# Single-residue edits to a minibinder against a Nudix hydrolase domain-containing protein

The target is a Nudix hydrolase domain-containing protein from Saccharomycetales.

Target sequence: MTSEPRLKYTLGFIYCKENNKVLLLNRTKAPWMGKWNGVGGKLEPLETPLECIQRETLEETGLSISNYQGRGVLTWDVTNGDSTEIGGLYLFTAEVTLEQYHEYKTPLIFSREGILDWKDWAWAIHEDNLGIVDNIKLLFKSLLSSKEDDLYTVKYVDHSLVSWVHFPGRNLKYPF

Starting binder sequence: NSHGPIEVYAPKPLTLEEIVDPARFAIRYFKGQGNSRDEIIDIIIEFMEAAGLNDPELAEELVDEIFQ

Folding the sequences together gives this model.
């Protein structure tokens, strides 16, 4: 049952619905260096996706978040020249209260992983925004209504986005 | 059925190959998770329509190619 394939990464977005803010991290290290993205990282052996995103959130932000909601999986097919990389990640969101938002002062350099900042949701999805990862911009349009069994697929060729596809309700392969 | 429609975004209109390649990837994904041939044909028809191509015969051909 659960011994079969697992995606290697988690990605999480902490947001305050009351004022439409999302906590983003601009990393100092590759692969996502220099652009705003969610918190997350690689699953450890025997770690569930939920355990992974909670651990990575604590490591990267200092926050203990217990209310993450699974939002489906994102898979990618990245072709550069003759090489192809296929991978994927488990998506999560967690809502915080306005009080929690105010208590967590940003911009912040927490663990030298990068800069944390509360950004407007509207800024993040703005079509002219060059400061956020392209697939995250698209993801945000449906993320807060996405379910654990949602599938997102993305195709890149030579660093250019070719297609982005949302298959609602069609992820049975990677249960949370 | 609680899922919504398949949605496709592309920064420029997709060529035939740019539809067929993700279709093949999706067929392999759904076959790997145990969907039946007929279920996958229906999914691929919907995906291709969302991508701008109404060709159910091609969808069936692609699925059969991978199912052998």
């Amino acid at each position: 049952m659960t011994s079969e394939p697992r995606l290697k990464y988690t990605l999480g977005f902490i947001y305050c619905k009351e004022n439409n803010k999302v906590l983003l991290l601009n990393r100092t290290k590759a692969p996502w260096m220099g652009k705003w993205n969610g918190v997350g990282g690689k699953l450890e052996p025997l770690e569930t996706p939920l355990e992974c995103i909670q651990r990575e959130t604590l490591e990267e932000t200092g926050l203990s978040i217990s209310n993450y909601q699974g939002r489906g999986v994102l898979t990618w097919d990245v072709t550069n020249g003759d090489s192809t990389e296929i991978g994927g990640l488990y998506l999560f969101t967690a809502e915080v209260t306005l009080e929690q938002y105010h208590e967590y002062k940003t911009p912040l350099i927490f663990s030298r992983e990068g800069i944390l900042d509360w950004k407007d949701w509207a800024w993040a999805i703005h079509e002219d925004n060059l400061g956020i990862v392209d697939n995250i911009k698209l993801l945000f349009k449906s993320l807060l209504s996405s379910k654990e069994d949602d599938l997102y697929t993305v195709k890149y060729v030579d660093h250019s986005l070719v297609s982005w596809v949302h298959f609602p309700g069609r992820n049975l392969k990677y249960p949370f | 059925n609680s899922h919504g429609p398949i949605e496709v975004y592309a920064p420029k209109p997709l060529t035939l190959e740019e539809i067929v390649d993700p279709a093949r990837f999706a067929i392999r994904y759904f076959k790997g998770q145990g969907n039946s041939r007929d279920e996958i044909i229906d999914i691929i028809i919907e995906f291709m329509e969302a991508a701008g191509l109404n060709d159910p015969e091609l969808a069936e051909e692609l699925v059969d190619e991978i199912f052998q």

Every structure and effect reported here is a computed prediction, not a measurement.

## Leu14Tyr

Leu14, in a binder loop, rests against target Val162. Predicted binding after Leu14Tyr is sharply reduced, and the starting design remains the current lead. The candidate cannot be placed reliably on the target, so its contacts are unknown. The aromatic ring may be too bulky for this site.

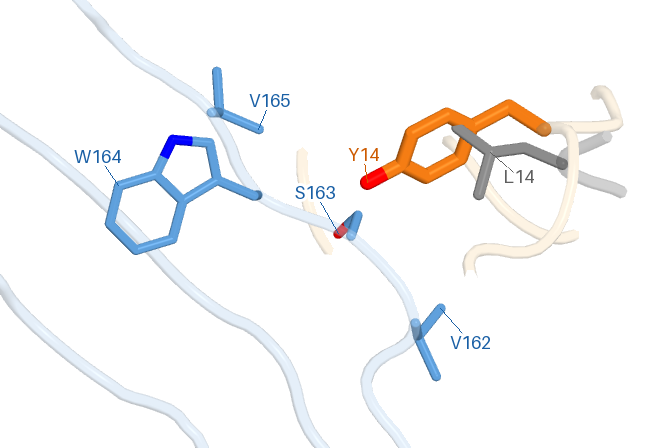
Leu14Tyr overlaid on the earlier pose, with the old side chain gray, the new one orange, and target Val162, Ser163, Trp164 and Val165 blue. These views use one predicted model apiece and draw its polar contacts as dashes; the description keeps to bonds found in a majority of the models.

## Phe47Tyr

Phe47, in the binder's second helix, packs against target Val165 and Phe167. The Phe47Tyr candidate is predicted to be a stronger binder than the current lead, and the edit is carried forward. Tyrosine keeps the aromatic ring and both hydrophobic partners. Its hydroxyl shows no hydrogen bond to the target, so the contacts do not explain the gain.

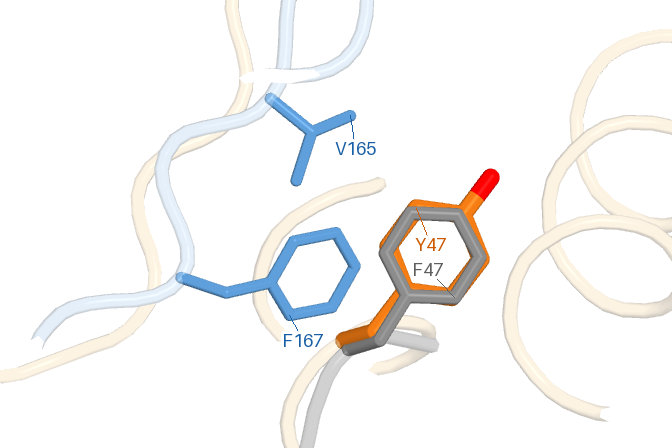
Phe47Tyr with target Val165 and Phe167.

## Tyr47Met

This edit replaces the newly installed ring, which lies against target Val165 and Phe167, with a flexible chain. Tyr47Met appears to impair predicted binding severely, and Tyr47 stays. No dependable bound arrangement emerges. Since methionine is also hydrophobic, the position probably needs the broad, rigid face that phenylalanine and tyrosine share.

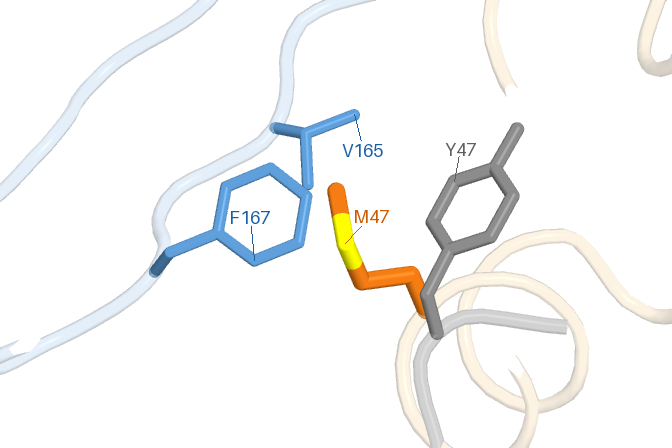
Tyr47Met overlaid on the earlier pose, with target Val165 and Phe167.

## Tyr29Val

Tyr29, in the binder's first helix, contacts target Leu151, Lys173 and Tyr174 and hydrogen-bonds to Asn171. The Tyr29Val candidate shows greatly reduced binding in the prediction and is dropped. Its position on the target is uncertain. Valine is probably too short to span these partners, and its side chain cannot form a hydrogen bond.

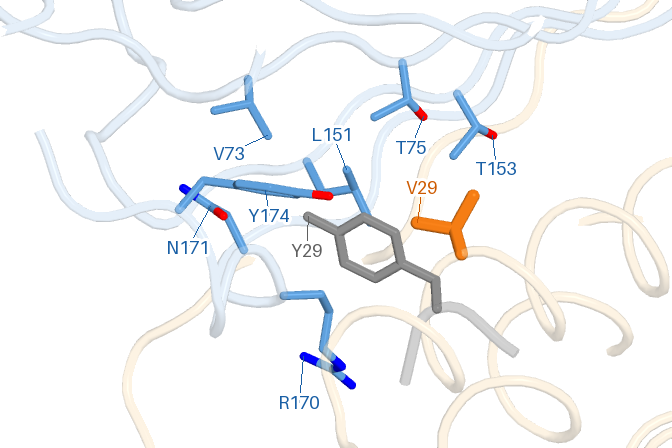
Tyr29Val with nearby target residues, including Leu151, Asn171 and Tyr174.

## Asn35Leu

Asn35 sits in a binder loop and has no consistent contact with the target. With Asn35Leu, the binder's modelled hold loosens considerably, and the edit is discarded. Leu35 only grazes target Arg170 and Leu172, while binder His3 gains a contact with target Pro168. Target Arg170 loses its packing with binder Ile6 and its salt bridge with binder Glu46, and binder Phe25 separates from target Thr153. These indirect losses may account for the decline.

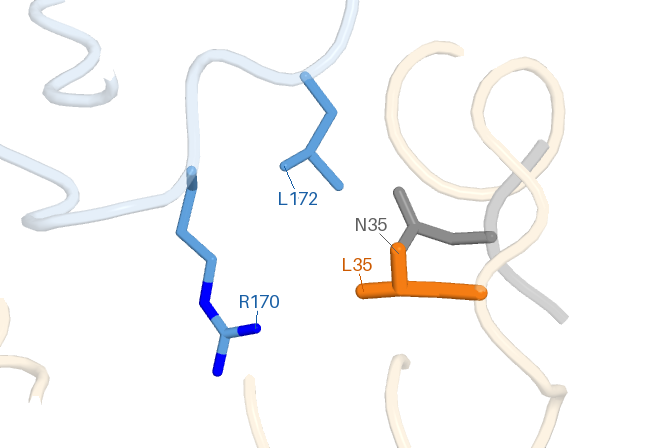
Asn35Leu with target Arg170 and Leu172.

## Glu7Ser

Glu7, in the binder's strand, forms a backbone hydrogen bond with target His166. When it becomes serine, the computed outcome for binding is essentially no change, and the current lead keeps Glu7. Serine makes the same bond, which uses only main-chain atoms and so probably depends little on the side chain.

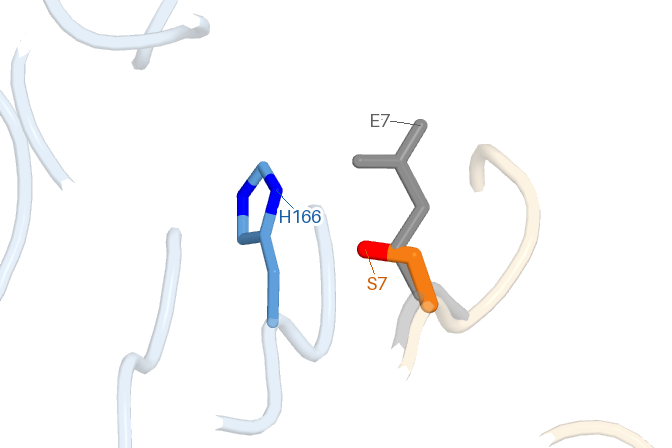
Glu7Ser with target His166.

## Leu14His

In the current lead, loop residue Leu14 only brushes target Val162 and Ser163. Binding after Leu14His is predicted to be much weaker, so leucine stays. The candidate has no reliable placement. Histidine and tyrosine both bring flat, more polar rings, suggesting a preference for an aliphatic side chain, although leucine's light contacts do not explain so large a loss.

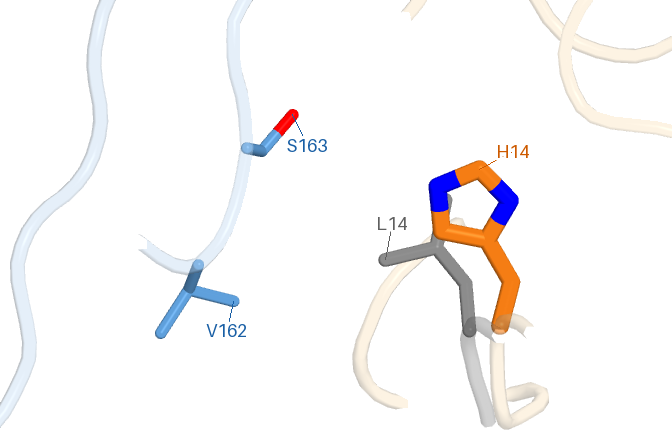
Leu14His with target Val162 and Ser163.

## Val8Arg

Val8, in the binder's strand, packs against target Val165. The Val8Arg candidate is modelled as a far weaker binder than the current lead and is set aside. Its bound geometry is unresolved. A long, charged side chain is probably a poor substitute for a compact hydrophobic one where the two strands pair.

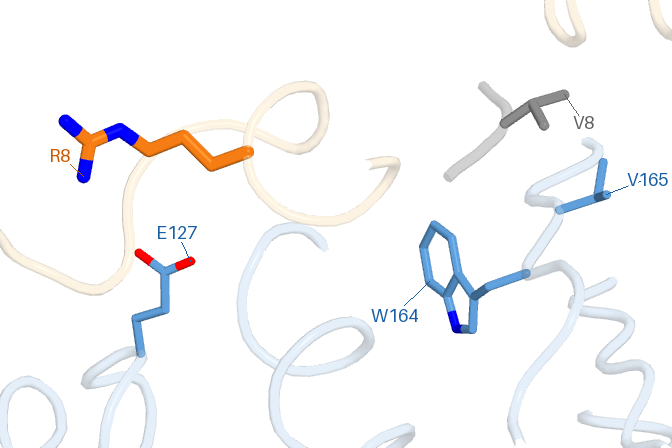
Val8Arg overlaid on the earlier pose, with target Glu127, Trp164 and Val165.

## Val8Ala

Here the same binder valine, the partner of target Val165, is trimmed to a methyl group. Val8Ala appears to weaken computed binding greatly and is not retained. No trustworthy complex is obtained. Alanine adds neither charge nor bulk, which suggests that valine's own packing or its preference for strands matters.

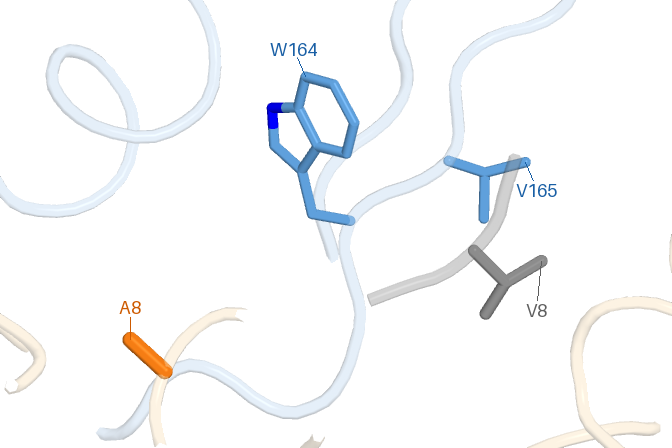
Val8Ala overlaid on the earlier pose, with target Trp164 and Val165.

## Tyr29Asp

A short acidic residue replaces binder Tyr29, which reaches target Leu151, Asn171, Lys173 and Tyr174. The candidate shows much poorer predicted binding, and tyrosine is kept. The binder cannot be positioned with confidence. Aspartate can accept hydrogen bonds but, like valine, lacks the ring's reach and packing surface, a plausible cause of both losses.

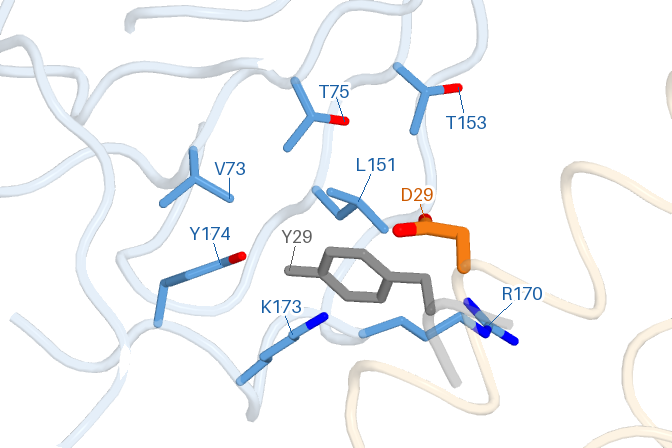
Tyr29Asp overlaid on the earlier pose, with target residues including Leu151, Lys173 and Tyr174.

## Ile43Leu

Ile43, in the binder's second helix, touches target Phe167 and Arg170. With Ile43Leu, the predicted hold on the target loosens, and the current lead stands. Leu43 still meets Arg170 but no longer Phe167. Target Arg170 also gains a hydrogen bond from binder His3 and loses its packing with binder Ile6. The altered branching seems to give up packing without adequate compensation.

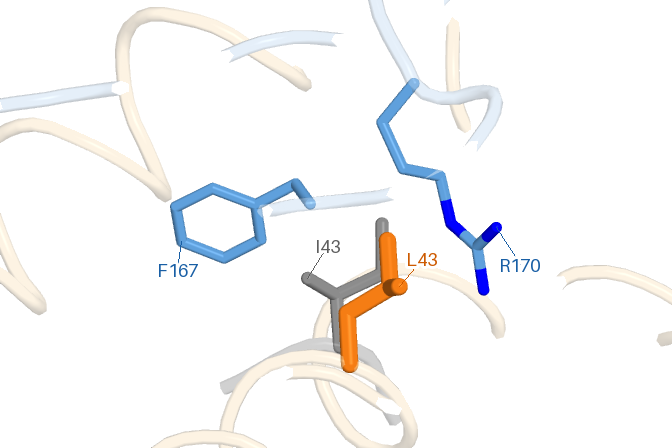
Ile43Leu with target Phe167 and Arg170.

## Phe25Asn

Phe25, in the binder's first helix, lies against target Ile86 and Thr153. On changing it to asparagine, the expected outcome for binding is a steep decline, and the edit is rejected. The new contacts cannot be assigned reliably. A small polar amide probably cannot cover the nonpolar surface that the ring buries.

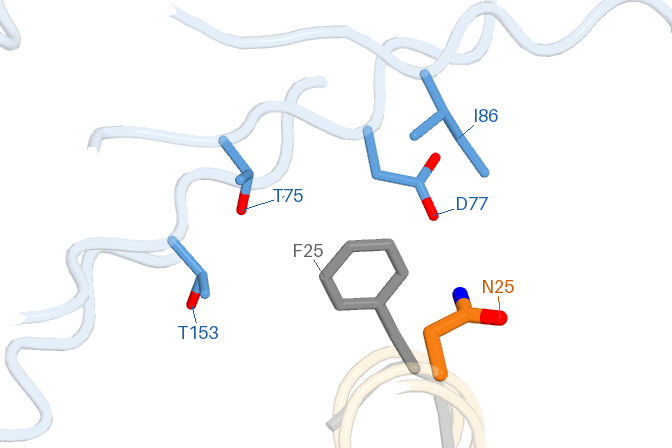
Phe25Asn overlaid on the earlier pose, with target Thr75, Asp77, Ile86 and Thr153.

## Phe30Met

Binder Phe30, also in the first helix, packs against target Leu151, Phe167 and Arg170. Modelled binding after Phe30Met is greatly reduced, so phenylalanine stays. Met30 loses Phe167 and only skims the other two.

Its neighbours also rearrange. Binder Tyr29 trades packing with target Lys173 and Tyr174 for Val73 and Asn171, binder Gln33 loses its hydrogen bond to the backbone of target Arg170, and the backbone of binder Gly34 gains one to target Lys173. The ring likely both fills this site and seats the end of the helix.

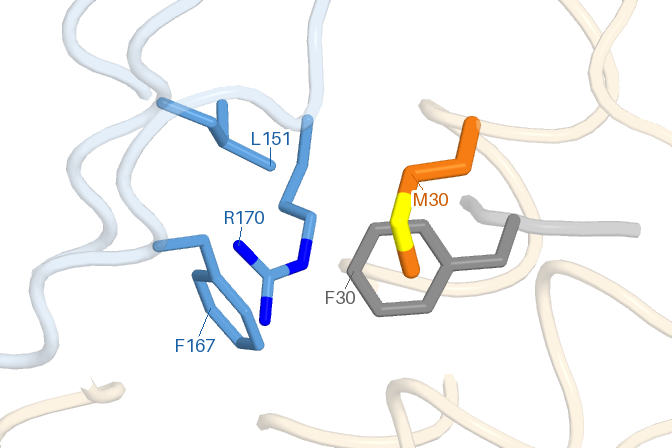
Phe30Met with target Leu151, Phe167 and Arg170.

## Val8Gly

This edit removes the binder strand's side chain that meets target Val165. The Val8Gly candidate is predicted to bind far more weakly than the current lead and is dropped. It has no well-defined bound position. Glycine offers no side-chain packing and adds flexibility. Together with arginine and alanine, it points to a need for a branched, hydrophobic residue here.

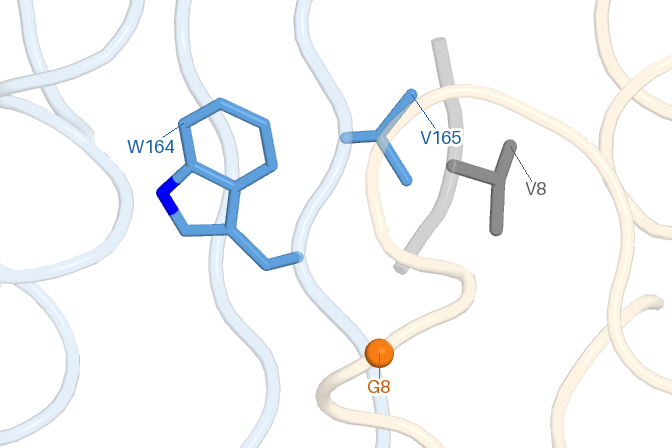
Val8Gly overlaid on the earlier pose, with target Trp164 and Val165.

## Glu18Asp

Glu18, in the binder's first helix, leans on target Val162. Glu18Asp appears to impair modelled binding heavily and is not carried forward. Asp18 makes no lasting contact, the binder shifts on the target, and binder Tyr47 loses target Phe167. Because the charge is conserved, glutamate's extra methylene probably matters for reach and packing.

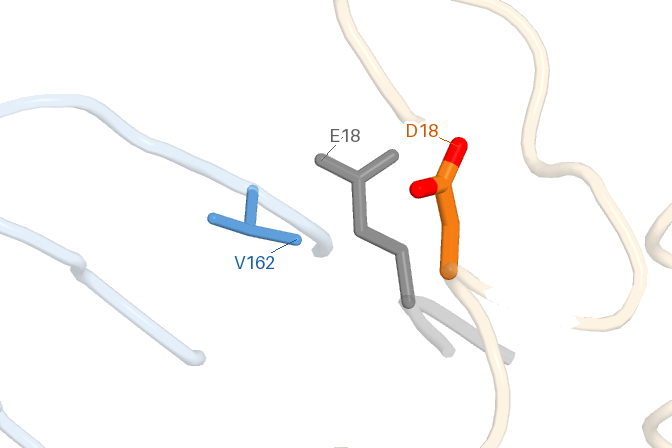
Glu18Asp with target Val162.

## Pro5Arg

Pro5, in the loop before the binder's strand, makes marginal contact with target His166 and Pro168. The Pro5Arg candidate shows about the same predicted binding, and the current lead keeps proline. Arg5 touches the same residues just as lightly, while binder His3 loses contact with target Gly169. Position 5 seems peripheral enough to tolerate a very different side chain.

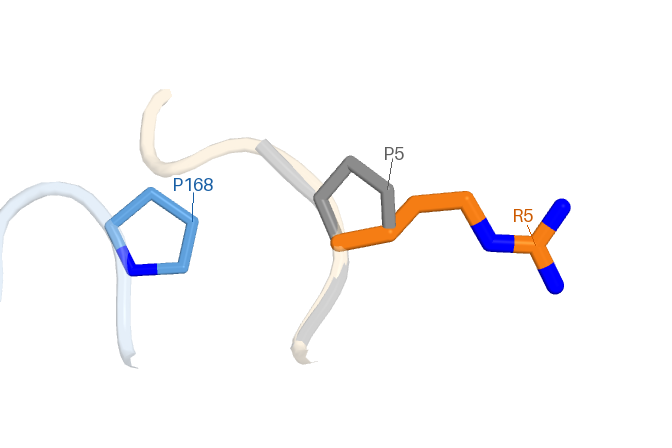
Pro5Arg with target Pro168.

## Ile43Asp

A negative charge replaces binder Ile43, which packs from the second helix against target Phe167 and Arg170. With Ile43Asp, the binder's predicted hold tightens, and the candidate becomes the current lead. Asp43 forms a salt bridge with target Arg170, as binder Glu46 does. Both leucine and aspartate give up the Phe167 contact, but only aspartate supplies a charge pair, which likely outweighs the lost packing.

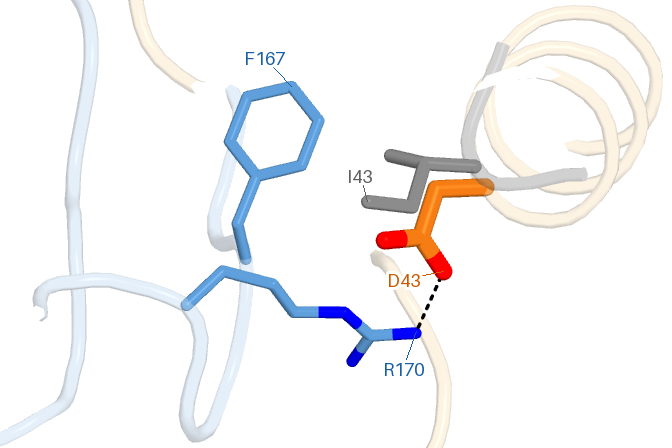
Ile43Asp with target Phe167 and Arg170.

## Phe47Tyr/Ile43Asp

The best design overall carries Phe47Tyr/Ile43Asp. It is predicted to bind far better than the starting design, and its interface is modelled with confidence.

Final binder sequence: NSHGPIEVYAPKPLTLEEIVDPARFAIRYFKGQGNSRDEIIDDIIEYMEAAGLNDPELAEELVDEIFQ

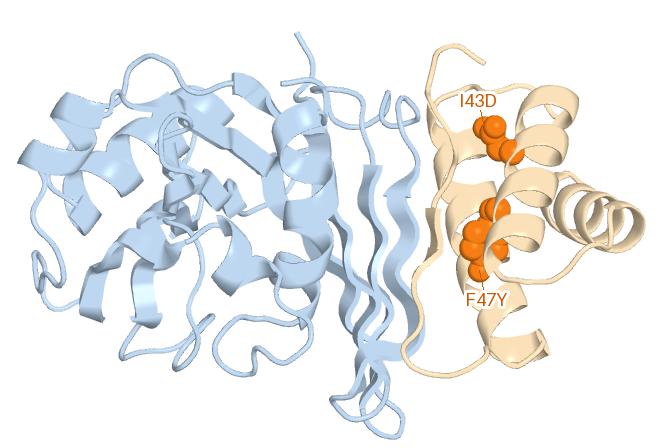
The final complex, with the target pale blue, the binder pale orange and the Phe47Tyr/Ile43Asp side chains as orange spheres.

The predictions favor a binder that pairs a strand with the target's strand and packs aromatic side chains beside it. Binder positions 7 and 9 make the backbone hydrogen bonds to target His166 and Trp164, with a branched hydrophobic valine at position 8 against target Val165. Rings are favored at binder positions 25, 29, 30 and 47, covering the surface around target Leu151, Thr153, Val165 and Phe167, and tyrosine is the best residue tried at 47. Near target Val162, the preferred binder residues are an aliphatic leucine at 14 and a glutamate, with its longer reach, at 18.

Target Arg170 is best served by acidic partners, with binder Asp43 joining Glu46. Binder positions 5 and 7 each tolerate the one replacement tried. The predictions argue against removing the interface rings, shrinking or charging position 8, putting a polar ring at 14, shortening the acid at 18, and placing leucine at 35 or 43.